# Minibinder variants against a COQ10 START domain protein

The target is the coenzyme Q-binding protein COQ10 START domain-containing protein, and the sequence used may cover just one domain of it.

Target sequence: MPVKKVEKNILVLHGADKMFELVDKVEDYPHFLPWYSKTEVIGRSGNELKARLFMDYMHVRQSFATHNRNIPGREIRMELLEGPFKTLRGTWKFIDLGDDMCKIEFNLEYDFSNAVLSALISPVFNHLSTTLVEAFVKEADRRYA

Starting minibinder, 71 residues: NILSPDEQLNEIKFNFTVSNIRETVKMRDKDIVEELLREIPIIFYGKMKKRLLDALEALIEKYIILGEDDD

Structure prediction before any mutation:
Amino acid sequence: MPVKKVEKNILVLHGADKMFELVDKVEDYPHFLPWYSKTEVIGRSGNELKARLFMDYMHVRQSFATHNRNIPGREIRMELLEGPFKTLRGTWKFIDLGDDMCKIEFNLEYDFSNAVLSALISPVFNHLSTTLVEAFVKEADRRYA
Amino acid sequence: NILSPDEQLNEIKFNFTVSNIRETVKMRDKDIVEELLREIPIIFYGKMKKRLLDALEALIEKYIILGEDDD
């Protein structure tokens, strides 16, 4: 099974620090990302976060846990702790452009643990992963406009 | 009877999921079929769970029990 890759680059009219904070605060995800029914912070220590994300979307229930390592205001690097993936690795980069603008570079690579999980989960997960950046931008527009 | 946007998306994802299940069943591997039967009720709920289990049973009948091939 080939590793799936998602790559999104977008210019946003919000500062890098604000976009970083929005993405880093996984506790807020259920309030504006409708496919997350719940998030649990396992722990925060320094620039690291461990969290479990619970998906409930289109009659699909699944969860996975990630370990995020941050460069504050600039980068969130995400790796798999537990879930139906053989690999899951992502990065968010927030490139400050001044004037309350930034460039967001989002990259995600994933592969499910086996053919069955891929067959069952990939249609929903692929949709969510390709719309994720736009959802954060919409929330930023609502919060900071 | 016009489906809402959410209902349209659900049908598209259901059809794609059934197509994935079909290709998986065609591998004719007992362990894969058993895992499909186990995982669908865990991952899916409500009407979608029932629809996918019904589809899986039909695909097992066609490709495993009857041994049909696609022409």
């Amino acid at each position: 099974m080939p590793v799936k890759k998602v790559e999104k680059n977008i210019l946003v009219l919000h500062g890098a620090d604000k976009m970083f904070e929005l993405v880093d605060k996984v506790e807020d995800y259920p309030h504006f990302l409708p496919w997350y029914s719940k998030t649990e912070v396992i722990g925060r220590s320094g620039n690291e976060l461990k969290a479990r994300l619970f998906m409930d979307y289109m009659h699909v229930r699944q969860s996975f846990a990630t370990h995020n390592r941050n460069i504050p205001g600039r980068e969130i690097r995400m790796e798999l702790l537990e879930g139906p993936f053989k690999t899951l690795r992502g990065t968010w980069k927030f490139i400050d452009l001044g004037d309350d603008m930034c460039k967001i570079e989002f990259n995600l690579e994933y592969d499910f643990s086996n053919a069955v999980l891929s067959a069952l989960i990939s249609p929903v997960f692929n949709h969510l992963s390709t719309t994720l950046v736009e959802a954060f931008v919409k929330e930023a527009d609502r919060r900071y406009a | 009877n016009i489906l809402s946007p959410d209902e349209q998306l659900n049908e598209i994802k259901f059809n794609f999921t059934v197509s994935n299940i079909r290709e998986t069943v065609k591998m004719r591997d007992k362990d894969i079929v058993e895992e499909l039967l186990r995982e669908i009720p865990i991952i899916f709920y409500g009407k979608m769970k029932k629809r996918l289990l019904d589809a899986l049973e039909a695909l097992i009948e066609k490709y495993i029990i009857l041994g049909e091939d696609d022409d």

The site on the target has two parts. One is a largely hydrophobic helical stretch from Ala115 to His127, preceded by the loop residue Asn114. The other runs from Asp56 to Gln62, where a short loop of Met58 and His59 joins two strands and charged side chains mix with nonpolar ones.

All structures and outcomes here are computational predictions, and none has been measured. Each variant is made from the best design so far, called the incumbent, and compared with it.

## 1. Thr17 to Leu

Mutating Thr17 to Leu in the binder's first helix gives a variant that ranks far worse. Thr17 rests against target Leu120, whereas with leucine the binder cannot be placed reliably on the target. The larger side chain may crowd this spot, even though its chemistry suits a hydrophobic neighbour. Thr17 stays.

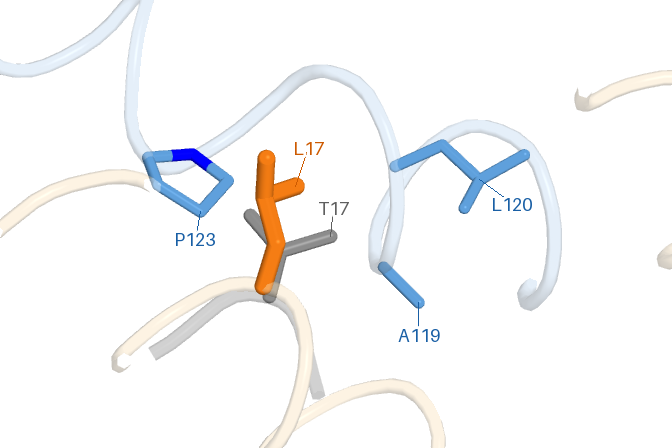
Binder Thr17 to Leu, with the old side chain in gray, the new one in orange, and target Ala119, Leu120 and Pro123 in blue. Dashes in these pictures mark polar contacts in a single prediction; the text goes by what most predictions agree on, which may be fewer bonds.

## 2. Ile21 to Ser

Ile21 to Ser, a turn further along the binder's first helix, ranks far worse. The isoleucine also touches target Leu120, and the serine variant has no dependable predicted binding position. A small polar side chain probably leaves too little hydrophobic cover for that leucine. The mutation is dropped.

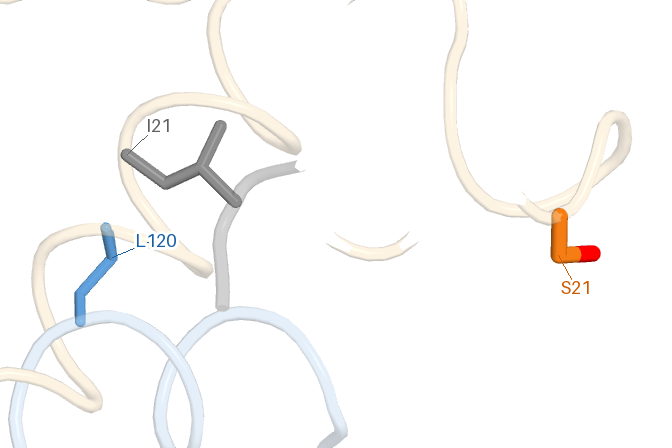
Binder Ile21 to Ser beside target Leu120, with the variant overlaid on the incumbent's pose.

## 3. Ile2 to Val

Changing Ile2 to Val in the binder's N-terminal loop leaves the ranking about the same. Neither residue makes a lasting contact with the target, so removing a methylene group here plausibly has little bearing on the interface. The incumbent keeps Ile2.

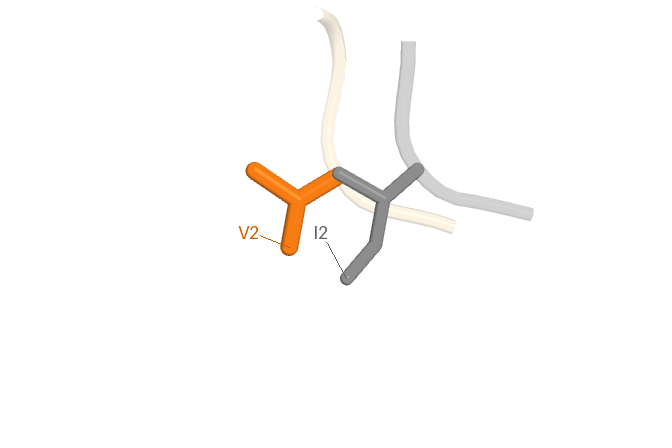
Binder Ile2 to Val, with no target residue near enough to be drawn.

## 4. Leu36 to Ile

With Leu36 to Ile in its second helix, the binder ranks far worse. Leu36 lies against target Val116 and Leu120, while the variant's placement is too uncertain to assign contacts. The two side chains are equal in size, but isoleucine branches nearer the backbone, which suggests that shape matters here. Leu36 is retained.

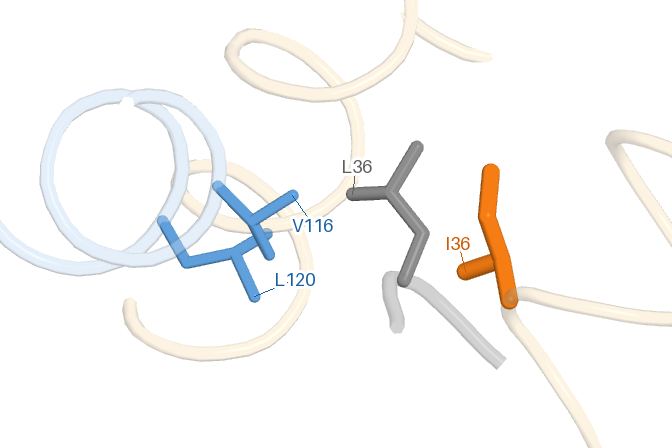
Binder Leu36 to Ile near target Val116 and Leu120, with the variant superimposed on the incumbent's pose.

## 5. Tyr45 to Asp

Tyr45 to Asp, in the loop between the binder's second and third helices, ranks far worse than the incumbent. Tyr45 contacts target Asp56, His59 and Arg61, hydrogen bonds to Asp56, and shares a backbone-to-backbone hydrogen bond with His59. No trustworthy complex emerges for the variant. Losing the ring's broad surface is a likely cause, and a negative charge near target Asp56 may add to the cost. The starting design remains the incumbent.

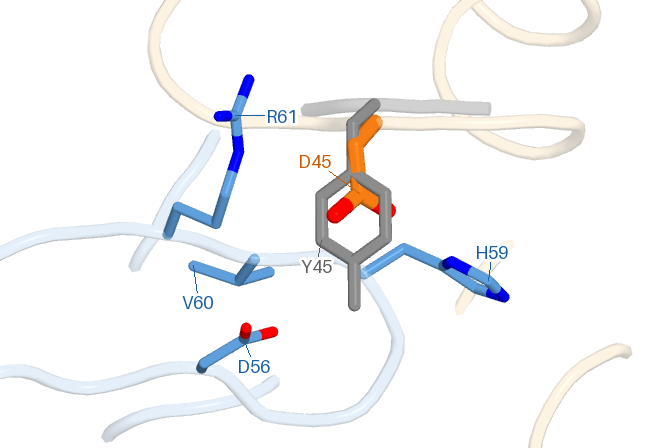
Binder Tyr45 to Asp among target Asp56, His59, Val60 and Arg61.

## 6. Glu35 to Thr

The variant carrying Glu35 to Thr in the binder's second helix ranks worse. Glu35 hydrogen bonds to target Asn114 and leans on target Val116. With threonine, the binding arrangement becomes uncertain, leaving no new contacts to interpret. A short, beta-branched residue may reach the target less well or suit the helix poorly. Glu35 stays.

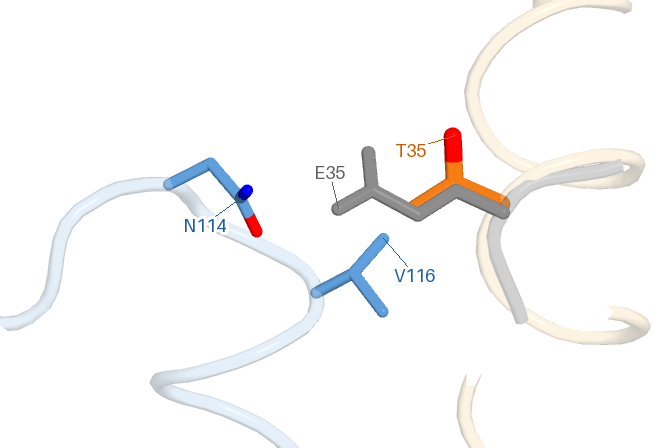
Binder Glu35 to Thr next to target Asn114 and Val116.

## 7. Asn10 to Glu

Mutating Asn10 to Glu in the binder's first helix makes the design rank better. Asn10 only grazes target Met58 and His59, whereas Glu10 settles against Met58 and hydrogen bonds to His59. Its extra length probably brings the carboxylate within reach of the histidine while the aliphatic stem meets the methionine. This variant becomes the incumbent.

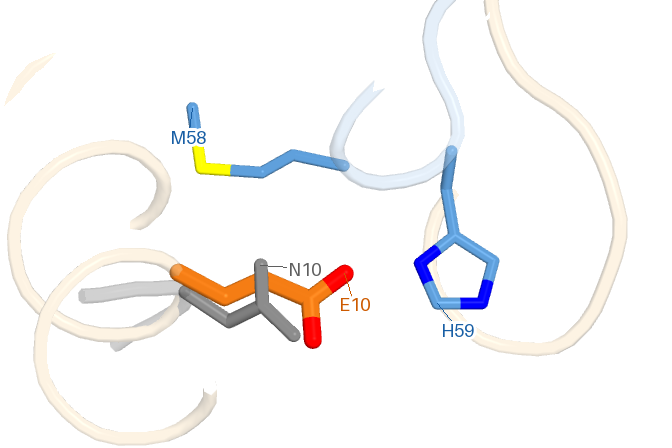
Binder Asn10 to Glu alongside target Met58 and His59.

## 8. Tyr45 to Arg

Tyr45 to Arg in the binder's loop ranks far worse. Arg45 forms a salt bridge with target Asp56 and touches target Arg61, but this brings like charges together. The tyrosine's contact and backbone hydrogen bond with target His59 disappear, while binder Ile42 gains a backbone hydrogen bond to target Arg61.

Since replacements of either charge do badly, the likeliest reading is that the site favors tyrosine's neutral ring and hydrogen bonding, for which a salt bridge is no substitute. Tyr45 is kept.

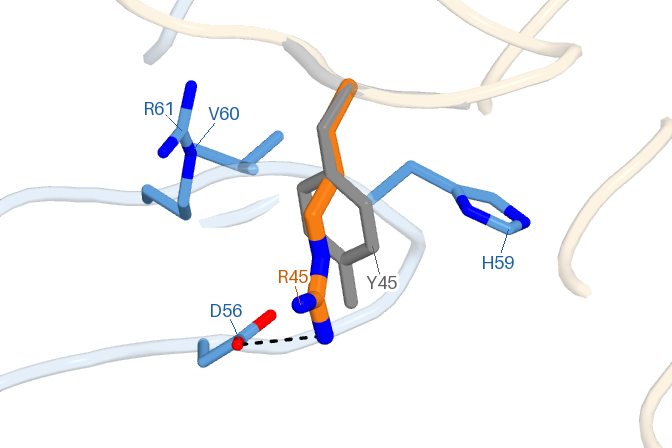
Binder Tyr45 to Arg with target Asp56, His59, Val60 and Arg61.

## 9. Phe16 to Glu

With Phe16 to Glu in its first helix, the binder ranks far better. Both side chains sit against target Pro123, so the contacts do not explain the gain. One possibility is that the position is partly exposed, and glutamate can meet the proline with its stem while offering water a charged tip. The new incumbent carries Glu10 and Glu16.

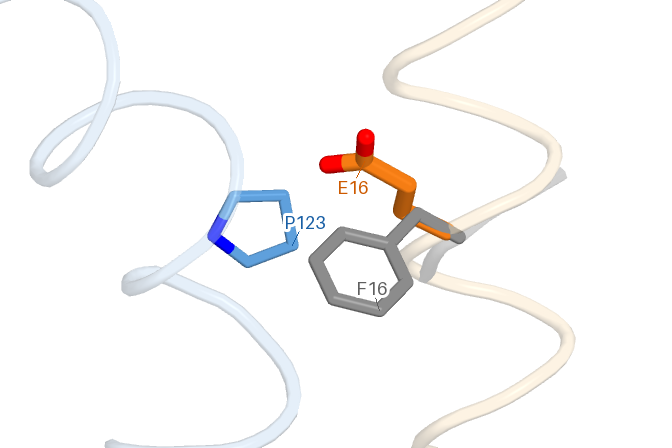
Binder Phe16 to Glu beside target Pro123.

## 10. Glu35 to Arg

Changing Glu35 to Arg in the binder's second helix yields a worse ranking. Arginine still touches target Val116 but lacks the hydrogen bond to target Asn114. Elsewhere, binder Lys47 loses its contact with target His59. Either loss or the reversed charge could contribute, and this variant does not separate them. The incumbent stands.

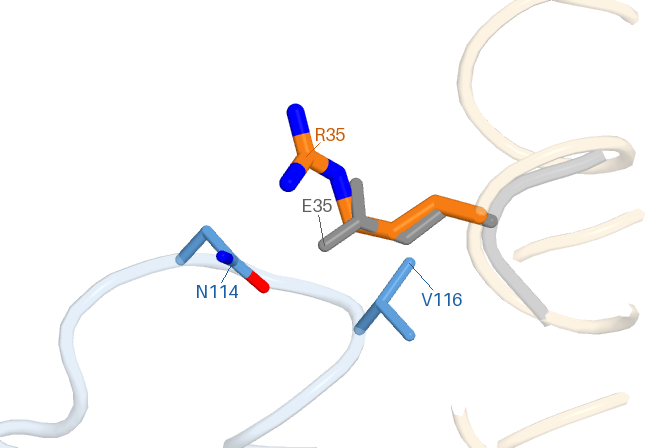
Binder Glu35 to Arg near target Asn114 and Val116.

## 11. Leu36 to Ile

Leu36 to Ile, now made in a binder carrying Glu10 and Glu16, ranks worse. This time the contacts can be compared: leucine reaches target Val116 and Leu120, but isoleucine reaches only Val116. That supports the inference from variant 4 that leucine's shape is what lets it span this patch. Leu36 stays in the second helix.

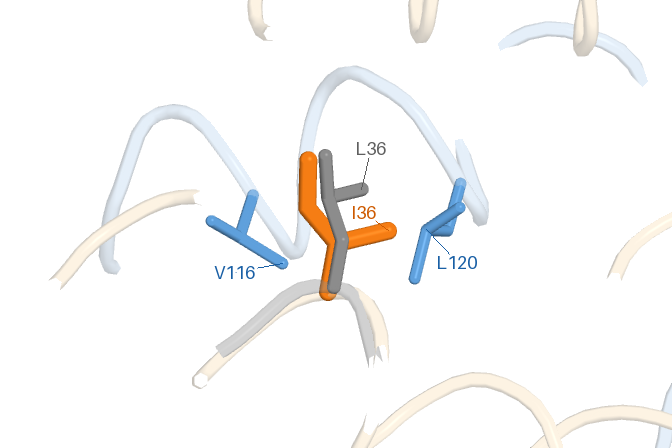
Binder Leu36 to Ile alongside target Val116 and Leu120.

## 12. Lys13 to Phe

The variant with Lys13 to Phe in the binder's first helix ranks better. In the incumbent, Lys13 lies against target Met58, Pro123 and His127. Phe13 keeps those partners and adds target Tyr57 and Val124, while binder Asp6 comes into contact with target Met58.

These surroundings are mostly nonpolar, and an aromatic ring probably fills the space between the two parts of the site more fully than a flexible, charged lysine. Phe13 joins Glu10 and Glu16 in the incumbent.

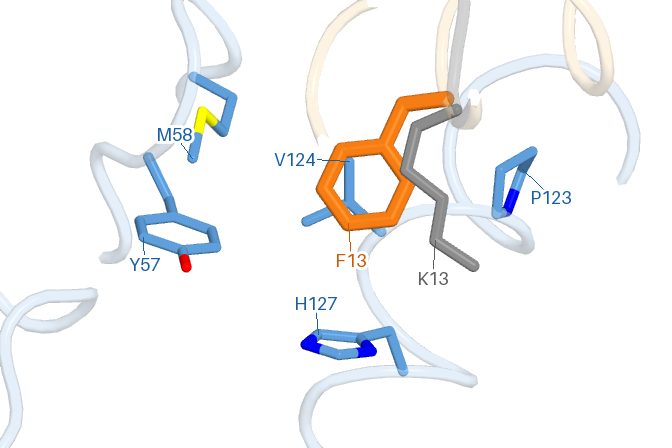
Binder Lys13 to Phe among target Tyr57, Met58, Pro123, Val124 and His127.

## 13. Glu39 to Asp

Glu39 to Asp, in the binder's second helix, ranks about level with the incumbent. Glu39 touches target Val116 and Leu117, while the shorter aspartate meets only Val116. The hydrogen bond between binder Glu35 and target Asn114 also goes. Neither lost interaction appears to count for much, and Glu39 is kept.

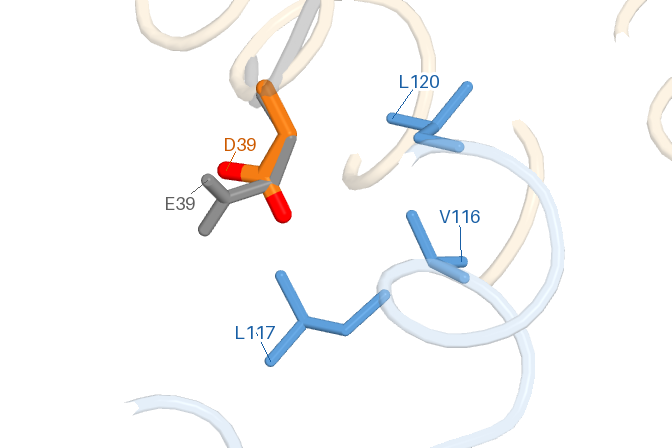
Binder Glu39 to Asp with target Val116, Leu117 and Leu120.

## 14. Ile40 to Asp

Mutating Ile40 to Asp in the binder's second helix makes the design rank far worse. Ile40 presses against target Leu120, whereas aspartate holds no consistent target contact. Binder Phe13 also loses touch with target Tyr57, although binder Glu10 gains packing against target His59. The mutation probably both opens a gap in the hydrophobic cluster and puts a charge where it is poorly solvated. It is not carried forward.

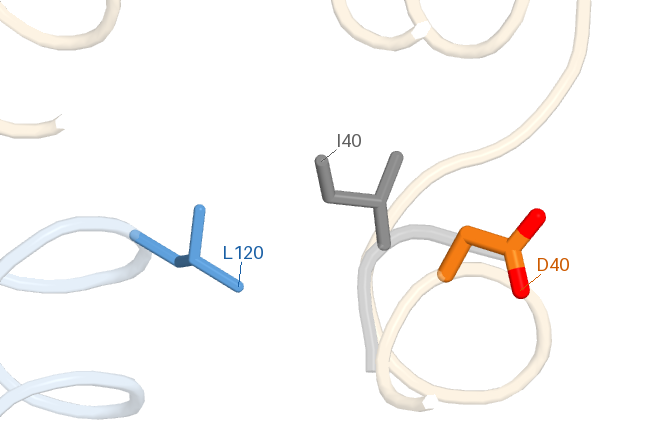
Binder Ile40 to Asp next to target Leu120.

## 15. Glu35 to His

With Glu35 to His in the binder's second helix, the ranking is essentially unchanged. Histidine keeps the contact with target Val116 without the hydrogen bond to target Asn114. As in variant 13, that bond seems dispensable, so its loss alone is unlikely to explain the threonine and arginine results. Branching in one and a full positive charge in the other remain possible causes. The incumbent keeps Glu35.

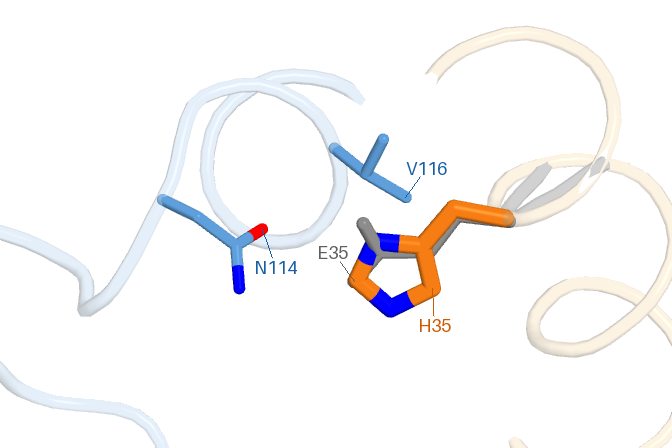
Binder Glu35 to His beside target Asn114 and Val116.

## 16. Met48 to Leu

Met48 to Leu, in the binder's third helix, ranks much the same as the incumbent. Both residues rest against target His59, which suggests that either medium-sized hydrophobic side chain can supply this contact. Met48 remains.

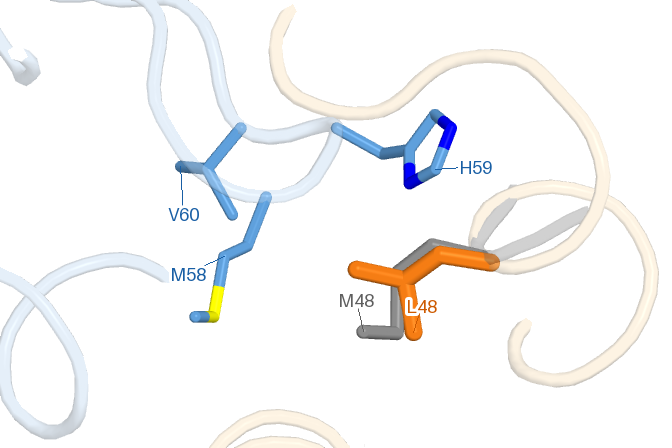
Binder Met48 to Leu near target Met58, His59 and Val60.

## The best design

The best design overall is variant 12, which combines Asn10 to Glu, Lys13 to Phe and Phe16 to Glu, all in the binder's first helix. It ranks far better than the start, and its interface is predicted with confidence.

Final sequence: NILSPDEQLEEIFFNETVSNIRETVKMRDKDIVEELLREIPIIFYGKMKKRLLDALEALIEKYIILGEDDD

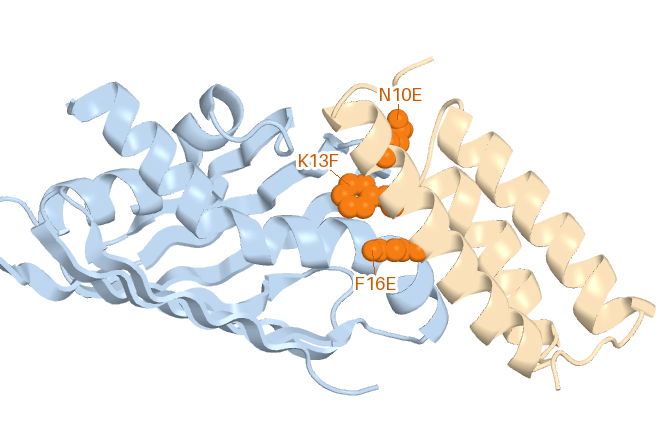
The whole final complex, with the target in pale blue, the binder in pale orange, and the side chains that differ from the start as orange spheres.

## What this target wants from a binder

The predictions favor a closely fitted, mostly hydrophobic cluster around target Leu120, supplied by binder Thr17, Ile21, Leu36 and Ile40. They go against a bulkier leucine at 17, a small polar serine at 21, a beta-branched isoleucine at 36 and a charged aspartate at 40. Binder Ile43 and Phe44 also belong to this cluster but are untested.

At the target's strands and loop, the predictions favor tyrosine at binder position 45, lying against target Asp56, His59 and Arg61. Charged replacements there, whether aspartate or arginine, are best avoided. Along the binder's first helix, the preferred residues are glutamate at 10 to reach target Met58 and His59, an aromatic phenylalanine at 13 to span both parts of the site, and glutamate over phenylalanine at 16, for reasons the contacts leave open.

There is more freedom at binder positions 2, 39 and 48, where conservative mutations make little predicted difference. At binder position 35, the predictions accept glutamate or histidine and disfavor threonine and arginine.